A binder for this site on homoserine dehydrogenase, from a hydrothermal vent metagenome, had to solve two chemical problems at once. It had to cover a hydrophobic surface built from helix and strand, and accommodate the charged side chains and backbone groups around it, which are costly to strip of water without offering a partner.

Target sequence: MAMVKTRFKVVVLGLGRVGSTFLLKLSQIENVGIDIVAAVEKDSTALGHSIAESSNIPVYTNPREIVKLGEAIDIIFDLTGSAETRKLLRADLARAGNQHTVLVTEVMAHFIWNLMDEVGGLPDFHHDTGY

Starting minibinder, 69 residues: SKLGEKFIARVGRNLLSEPGKFPKSVRELLDDPEVLADLVENFEDAGQKEYAQIFRDRYEKVKKEQEAQ

A model of the two together, with the target as the first chain:
Amino acid sequence: MAMVKTRFKVVVLGLGRVGSTFLLKLSQIENVGIDIVAAVEKDSTALGHSIAESSNIPVYTNPREIVKLGEAIDIIFDLTGSAETRKLLRADLARAGNQHTVLVTEVMAHFIWNLMDEVGGLPDFHHDTGY
Amino acid sequence: SKLGEKFIARVGRNLLSEPGKFPKSVRELLDDPEVLADLVENFEDAGQKEYAQIFRDRYEKVKKEQEAQ
């Protein structure tokens, strides 16, 4: 009940196959309680660019650019499948003094998603996929 | 206290108290030790020590069951 009024400001890291599906599903589910304020993708040919554009979501090429957004970000969904990227981003957030933003993996994002979508689930994630 | 941390805690509460909110295929992920290890890391990072311990205990149980096979 109370969670319906709270909107989480989120960033999506990675707009490959998994990230694109995540963005598309967010755009289709009403009352999800999430505002996607940015995405990060270095590959200009990645599938999710068109979805981000149609939803007016700014796409950055370097994760450091979203660190500058600071504590406006509640959650970063790391859908890159890269533990190295996740470790580097955690270090950058700590270096910036950000103790607010939570960085979550693809697995946790899947469970968060299903909690928000009571009528259906996200597409199945494979815990070992890179994208 | 933090908004993101509270949301992660809500996931933990619902996984334990209201698992029916998740499809069966999603709940079955809790039988995969790699998934469980990842959840433990996320709960620890979000300051959710009680949930982290619960899923760590489940991880150990699942690992023992796989080793017995």
């Amino acid at each position: 009940m109370a969670m319906v009024k709270t909107r989480f400001k989120v960033v999506v890291l990675g707009l490959g196959r998994v990230g694109s599906t995540f963005l598309l599903k967010l755009s289709q589910i009403e009352n999800v309680g999430i505002d996607i304020v940015a995405a990060v993708e270095k590959d200009s040919t990645a599938l999710g660019h068109s979805i981000a554009e149609s939803s007016n979501i700014p796409v950055y090429t370097n994760p450091r650019e979203i660190v500058k957004l600071g504590e406006a970000i509640d959650i970063i969904f790391d859908l890159t499948g890269s533990a190295e990227t996740r470790k580097l981003l955690r270090a950058d957030l700590a270096r910036a003094g950000n103790q607010h933003t939570v960085l979550v993996t693809e697995v946790m994002a899947h469970f968060i998603w299903n909690l928000m979508d009571e009528v259906g689930g996200l597409p199945d994630f494979h815990h070992d996929t890179g994208y | 206290s933090k908004l993101g941390e509270k949301f992660i805690a809500r996931v933990g509460r619902n996984l334990l108290s209201e698992p029916g909110k998740f499809p069966k295929s999603v709940r079955e992920l809790l039988d995969d030790p790699e998934v469980l290890a990842d959840l433990v890391e996320n709960f620890e990072d979000a300051g959710q020590k009680e949930y982290a311990q619960i899923f760590r205990d489940r991880y150990e149980k699942v690992k023992k069951e796989q080793e017995a096979q």

All structures and binding effects here were computed, not measured, and may be mistaken.

In the starting model, the binder's first helix lay against target F8, M108, I112 and L115. A loop and the second helix gathered around target F111, while the third helix reached target T105, V107 and R90. Each variant was made from the best design up to that point, called the parent sequence.

## Variant 1

Together, K2N and N14L seemed to enhance predicted affinity. Binder K2 had hydrogen-bonded to the backbone of target Q99, whereas the shorter asparagine bonded to that of H100. In the first helix, binder position 14 still met target L115, but now with a nonpolar side chain, plausibly a better partner for leucine. Either replacement could have been responsible, and both were carried forward.

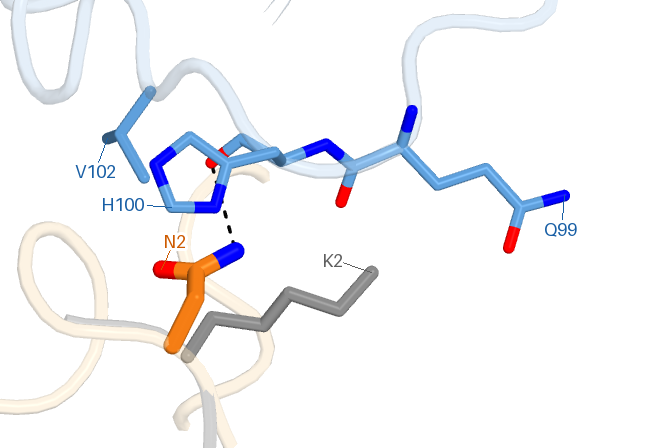
K2N is shown with the old side chain in gray, the new one in orange, and target Q99, H100 and V102 in blue. Each close-up shows one of several predicted models, with close polar atoms joined by dashes; the text counts only contacts that most of the models share.

## Variant 2

Given R10E, L29K and E50K, the variant was expected to surpass the parent sequence in binding. In the second helix, binder position 29 moved from target F111 to H110, a more polar neighbor that may suit lysine. Binder positions 10 and 50 had no consistent contact before or after, although their charge reversals could have acted at a distance. All three replacements were kept.

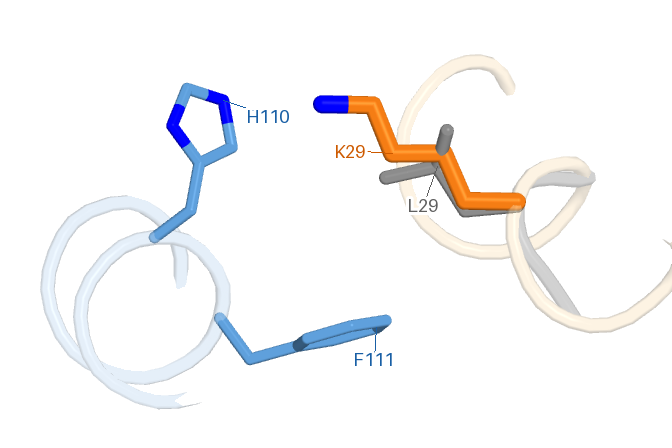
L29K is shown with target H110 and F111.

## Variant 3

Following K21G and N42H, the binder was predicted to bind far less tightly. Binder N42, in the third helix, had hydrogen-bonded to both backbone and side chain of target T105 while resting against M108. Binder K21, in the loop, had only grazed target L115. The variant could not be placed reliably, so disruption of the asparagine's bonds was only a possible explanation. The parent sequence stood.

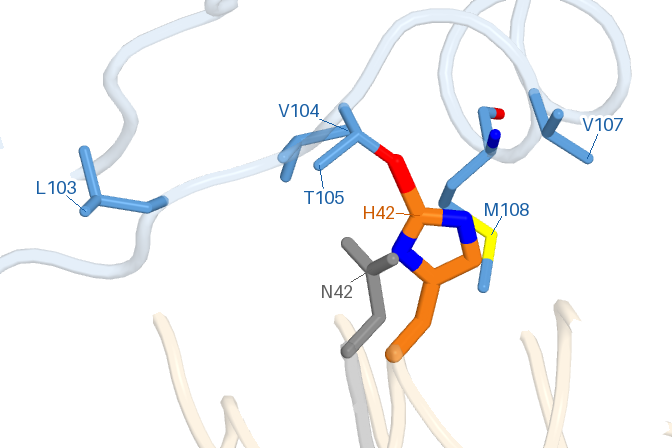
N42H is shown with target T105, V107 and M108.

## Variant 4

With the parent sequence as the baseline, E5K and N42H lowered computed affinity. Binder position 5, previously at the fringe of contact, gained a hydrogen bond to the backbone of target Q99 and leaned on V102. Histidine at 42 exchanged the bonds to target T105 for one to the L103 backbone, and binder L39 lost target M108. The new contacts apparently did not repay the losses, and neither replacement was kept.

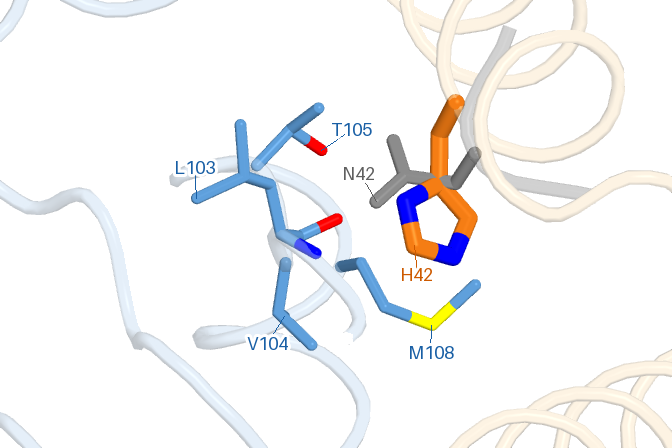
N42H is shown with target L103, V104, T105 and M108.

## Variant 5

The short version for F22Y and P23A: likely worse binding. Binder F22 had spanned target F111 and L115, but tyrosine retained only L115. Alanine gave up the proline's contact with target N114 and merely brushed E118. The added hydroxyl may have suited this nonpolar spot poorly, or losing proline may have loosened the loop. Both replacements were dropped.

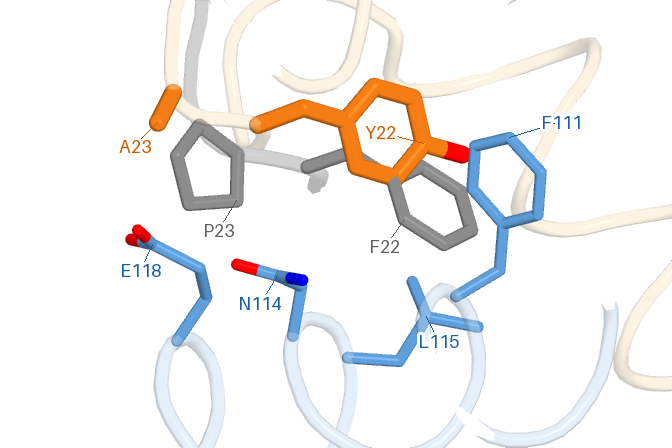
F22Y and P23A are shown with target F111, N114, L115 and E118.

## Variant 6

For N2K with F22I, predicted affinity was lower than for the parent sequence. Restoring lysine removed the bond to target H100, and isoleucine held neither target F111 nor L115. Isoleucine is hydrophobic but branches close to the backbone, so shape may have mattered. Binder S1 picked up target H100, and binder E10 reached target P123 and F125, but the parent sequence remained.

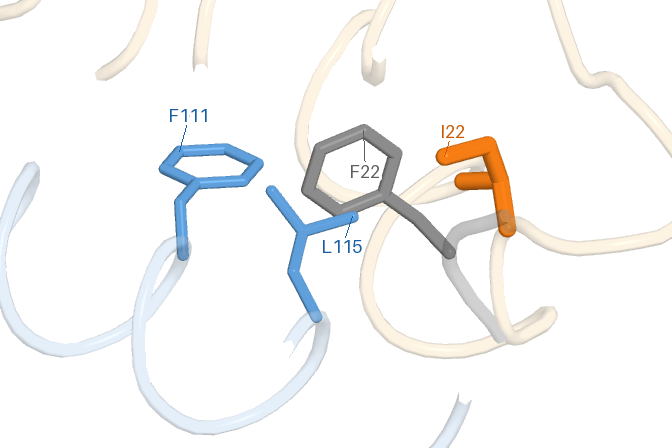
F22I is shown with target F111 and L115.

## Variant 7

V35A and N42F seemed to diminish modelled affinity greatly. Phenylalanine lay along target V102 through T105 and against M108, but could not supply the amide's hydrogen bonds. Binder position 35 shifted from target F111 to V107, and binder I8 lost target M108. Broader nonpolar contact was apparently no substitute for what was lost. The variant was set aside.

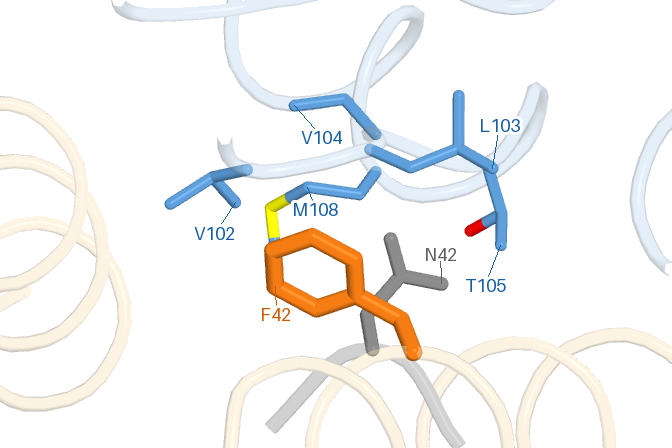
N42F is shown with target V102, L103, V104, T105 and M108.

## Variant 8

Given V26L and D38R, the variant was expected to fall far short of the parent sequence in binding. Binder V26 had nestled against target F111 and N114, and binder D38 had hydrogen-bonded to target T105. No dependable arrangement emerged. Leucine may have crowded its site, or arginine may have been repelled by target R86. Neither was retained.

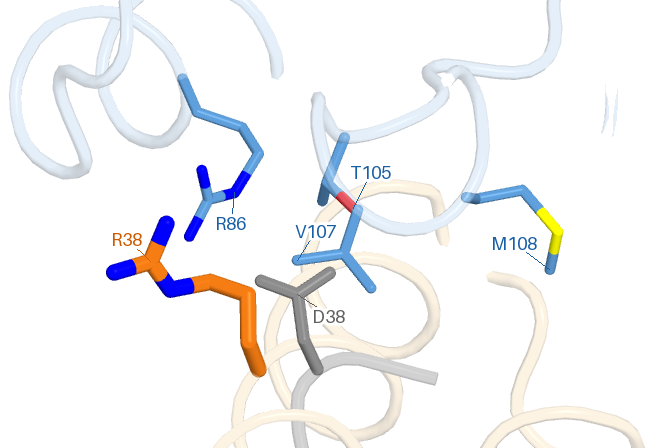
D38R is shown with target R86, T105 and V107, with the variant laid onto the earlier design's pose.

## Variant 9

Following E10I, R13I and N42E, the binder was predicted to hold the target much less tightly. Its position on the target became uncertain. Binder residues 10 and 13 had lacked lasting contacts, which cast suspicion on position 42: glutamate adds length and charge, and its side chain cannot donate a hydrogen bond to target T105. All three replacements were discarded.

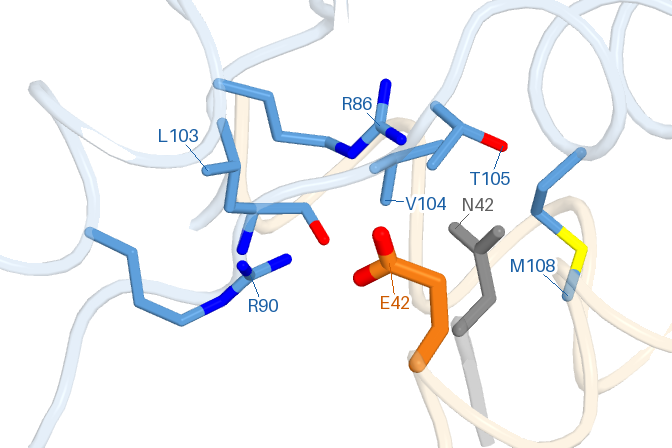
N42E is shown with target R86, R90, T105 and M108, with the variant superimposed on the earlier design's pose.

## Variant 10

Relative to the parent sequence, N2H and I8A sharply lowered computed affinity. Binder N2 had bonded to the backbone of target H100, and binder I8, in the first helix, had covered target M108. Trimming isoleucine to alanine can leave a hydrophobic gap, but without a trustworthy model of the complex this remained conjecture. The parent sequence was unchanged.

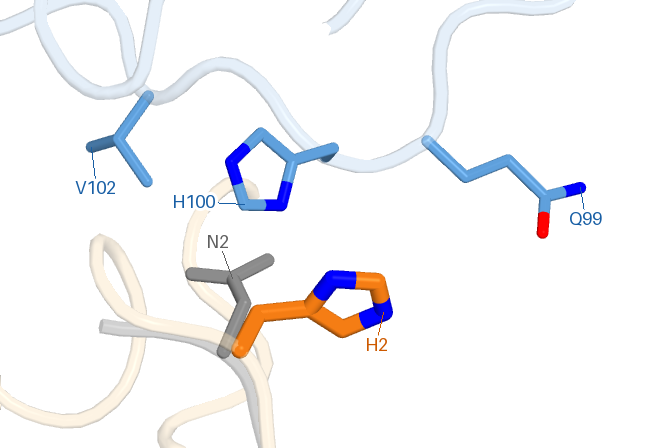
N2H is shown with target Q99, H100 and V102.

## Variant 11

For L3G and K21E, the prediction in brief was worse binding. Binder L3 had rested on target T6 and F8, whereas glycine scarcely reached the surface. Binder N2 also lost target H100, and binder I8 lost target M108, suggesting that the leucine had steadied this end of the chain. Binder position 21 stayed marginal, now near target E118. Neither replacement went forward.

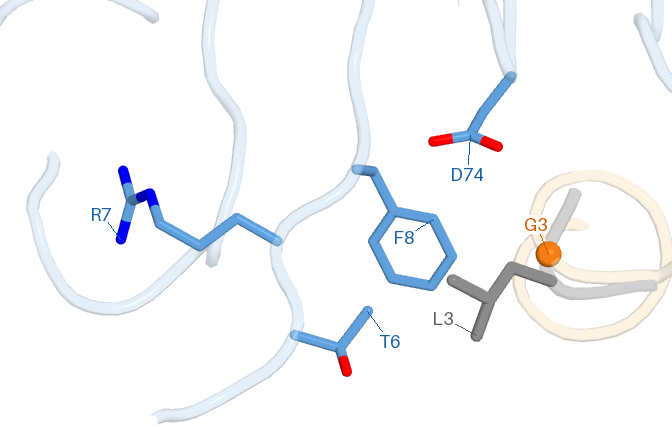
L3G is shown with target T6, R7, F8 and D74.

## Variant 12

With K6R, L30F and N42H, predicted affinity was far lower than for the parent sequence. Binder K6 had made no persistent contact, but binder L30 had sat against target F111, where a larger ring may not have fitted. Histidine again removed the amide that bonded to target T105. No convincing placement was available to separate these possibilities, and the variant was dropped.

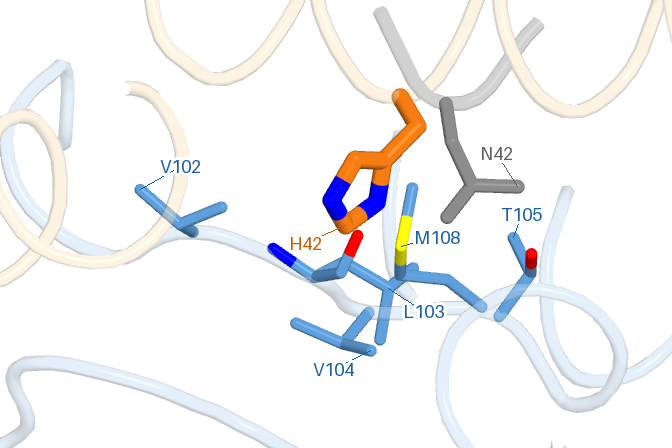
N42H is shown with target V102, L103, T105 and M108.

## Variant 13

E5L and F22M seemed to reduce predicted affinity severely. Leucine at binder position 5 only skimmed target V102, so its hydrophobic surface probably gained little burial. Methionine kept target F111 but lost L115, while binder I8 moved from target M108 to V102. These modest shifts did not fully explain so large a decline. The parent sequence stood.

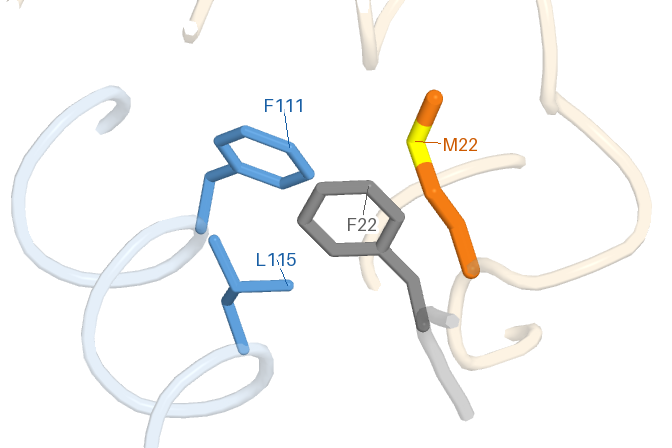
F22M is shown with target F111 and L115.

## Variant 14

Given G4Y and E10H, binding was expected to fall well below that of the parent sequence. Binder G4, in the first helix, had lightly touched target D74, I75 and V102, while binder E10 had no regular partner. The variant found no reliable seat, perhaps because glycine had allowed a close approach that tyrosine blocked. Both replacements were left behind.

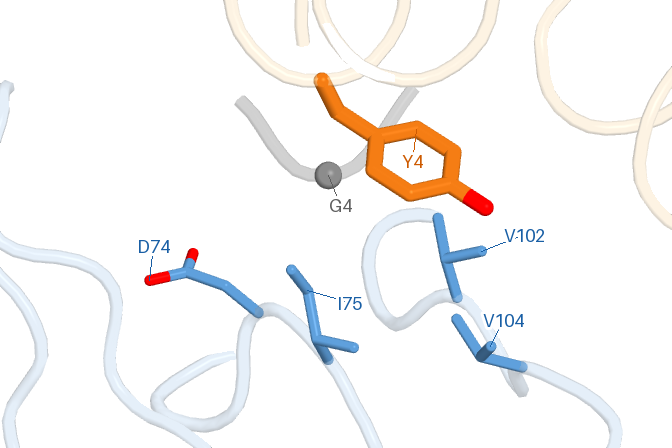
G4Y is shown with target D74, I75, V102 and V104.

## Variant 15

Following G4W and D45Y, the binder was predicted to bind far more weakly. Again a large ring replaced the glycine, and again the complex could not be modelled with confidence. Tyrosine also removed the charge behind binder D45's salt bridge to target R90, so crowding and lost attraction were both plausible causes. Neither replacement was kept.

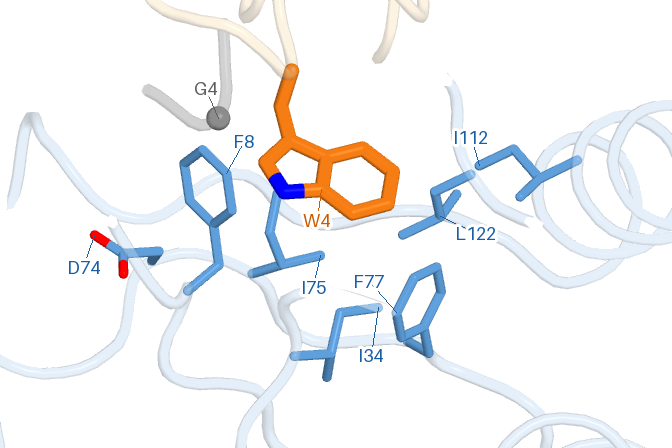
G4W is shown with target F8, D74, I75 and I112.

## Variant 16

With the parent sequence as the baseline, F22L and D38E raised computed affinity. Leucine held both target F111 and L115, unlike the other replacements at binder position 22, and added target N114. Glutamate preserved the aspartate's charge, its hydrogen bond to target T105 and its contact with V107. Binder E10 also gained target P123 and F125, and binder V11 gained target I112, though those contacts had appeared in unfavorable variants too. Both replacements were kept, and their contributions could not be separated.

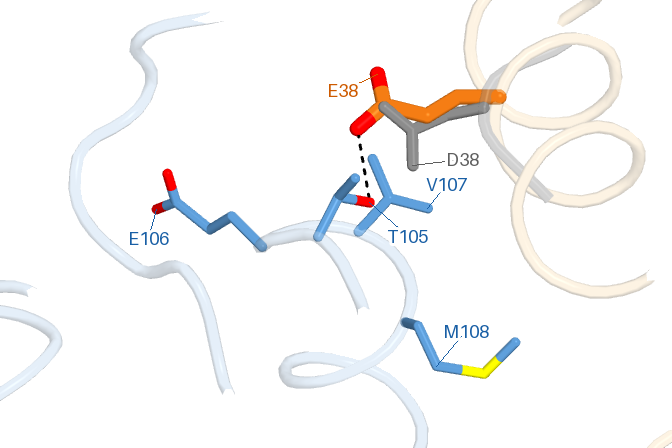
D38E is shown with target T105, E106, V107 and M108.

## The resulting design

Variant 16 was the best overall, carrying K2N, R10E, N14L, F22L, L29K, D38E and E50K. Its predicted binding was far better than that of the starting design, with moderate confidence in the modelled interface.

Final sequence: SNLGEKFIAEVGRLLLSEPGKLPKSVREKLDDPEVLAELVENFEDAGQKKYAQIFRDRYEKVKKEQEAQ

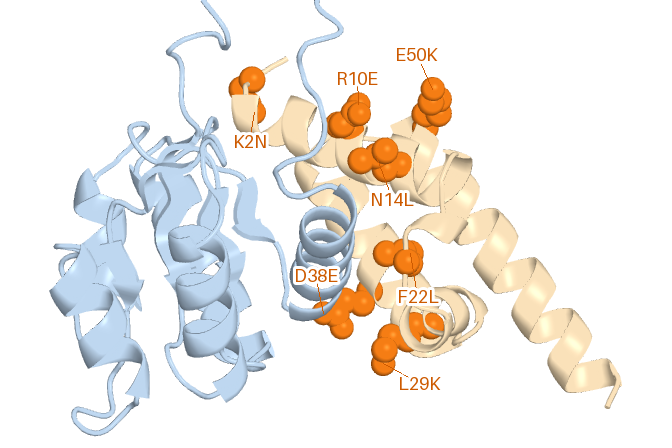
The final complex is shown with the target in pale blue, the binder in pale orange, and side chains that differ from the start as orange spheres.

## What this target wanted

The predictions favored a hydrophobic center, with binder L3, F7, I8, V11 and L14 covering target F8, M108, I112 and L115. Binder L15, V26, L30, V35 and L39 surrounded target F111, and binder position 22 did best with a nonpolar side chain spanning target F111 and L115, leucine in the best design.

Around that center, they favored matched polar groups: binder N2 at the backbone of target H100, binder N42 and an acidic residue 38 at target T105, and binder D45 opposite target R90.

They argued against large rings at binder position 4, stripping the side chains at 3 or 8, adding bulk at 26 or 30, and replacing N42, which accompanied a decline every time. Because every replacement came with at least one other, each of these preferences remained an inference.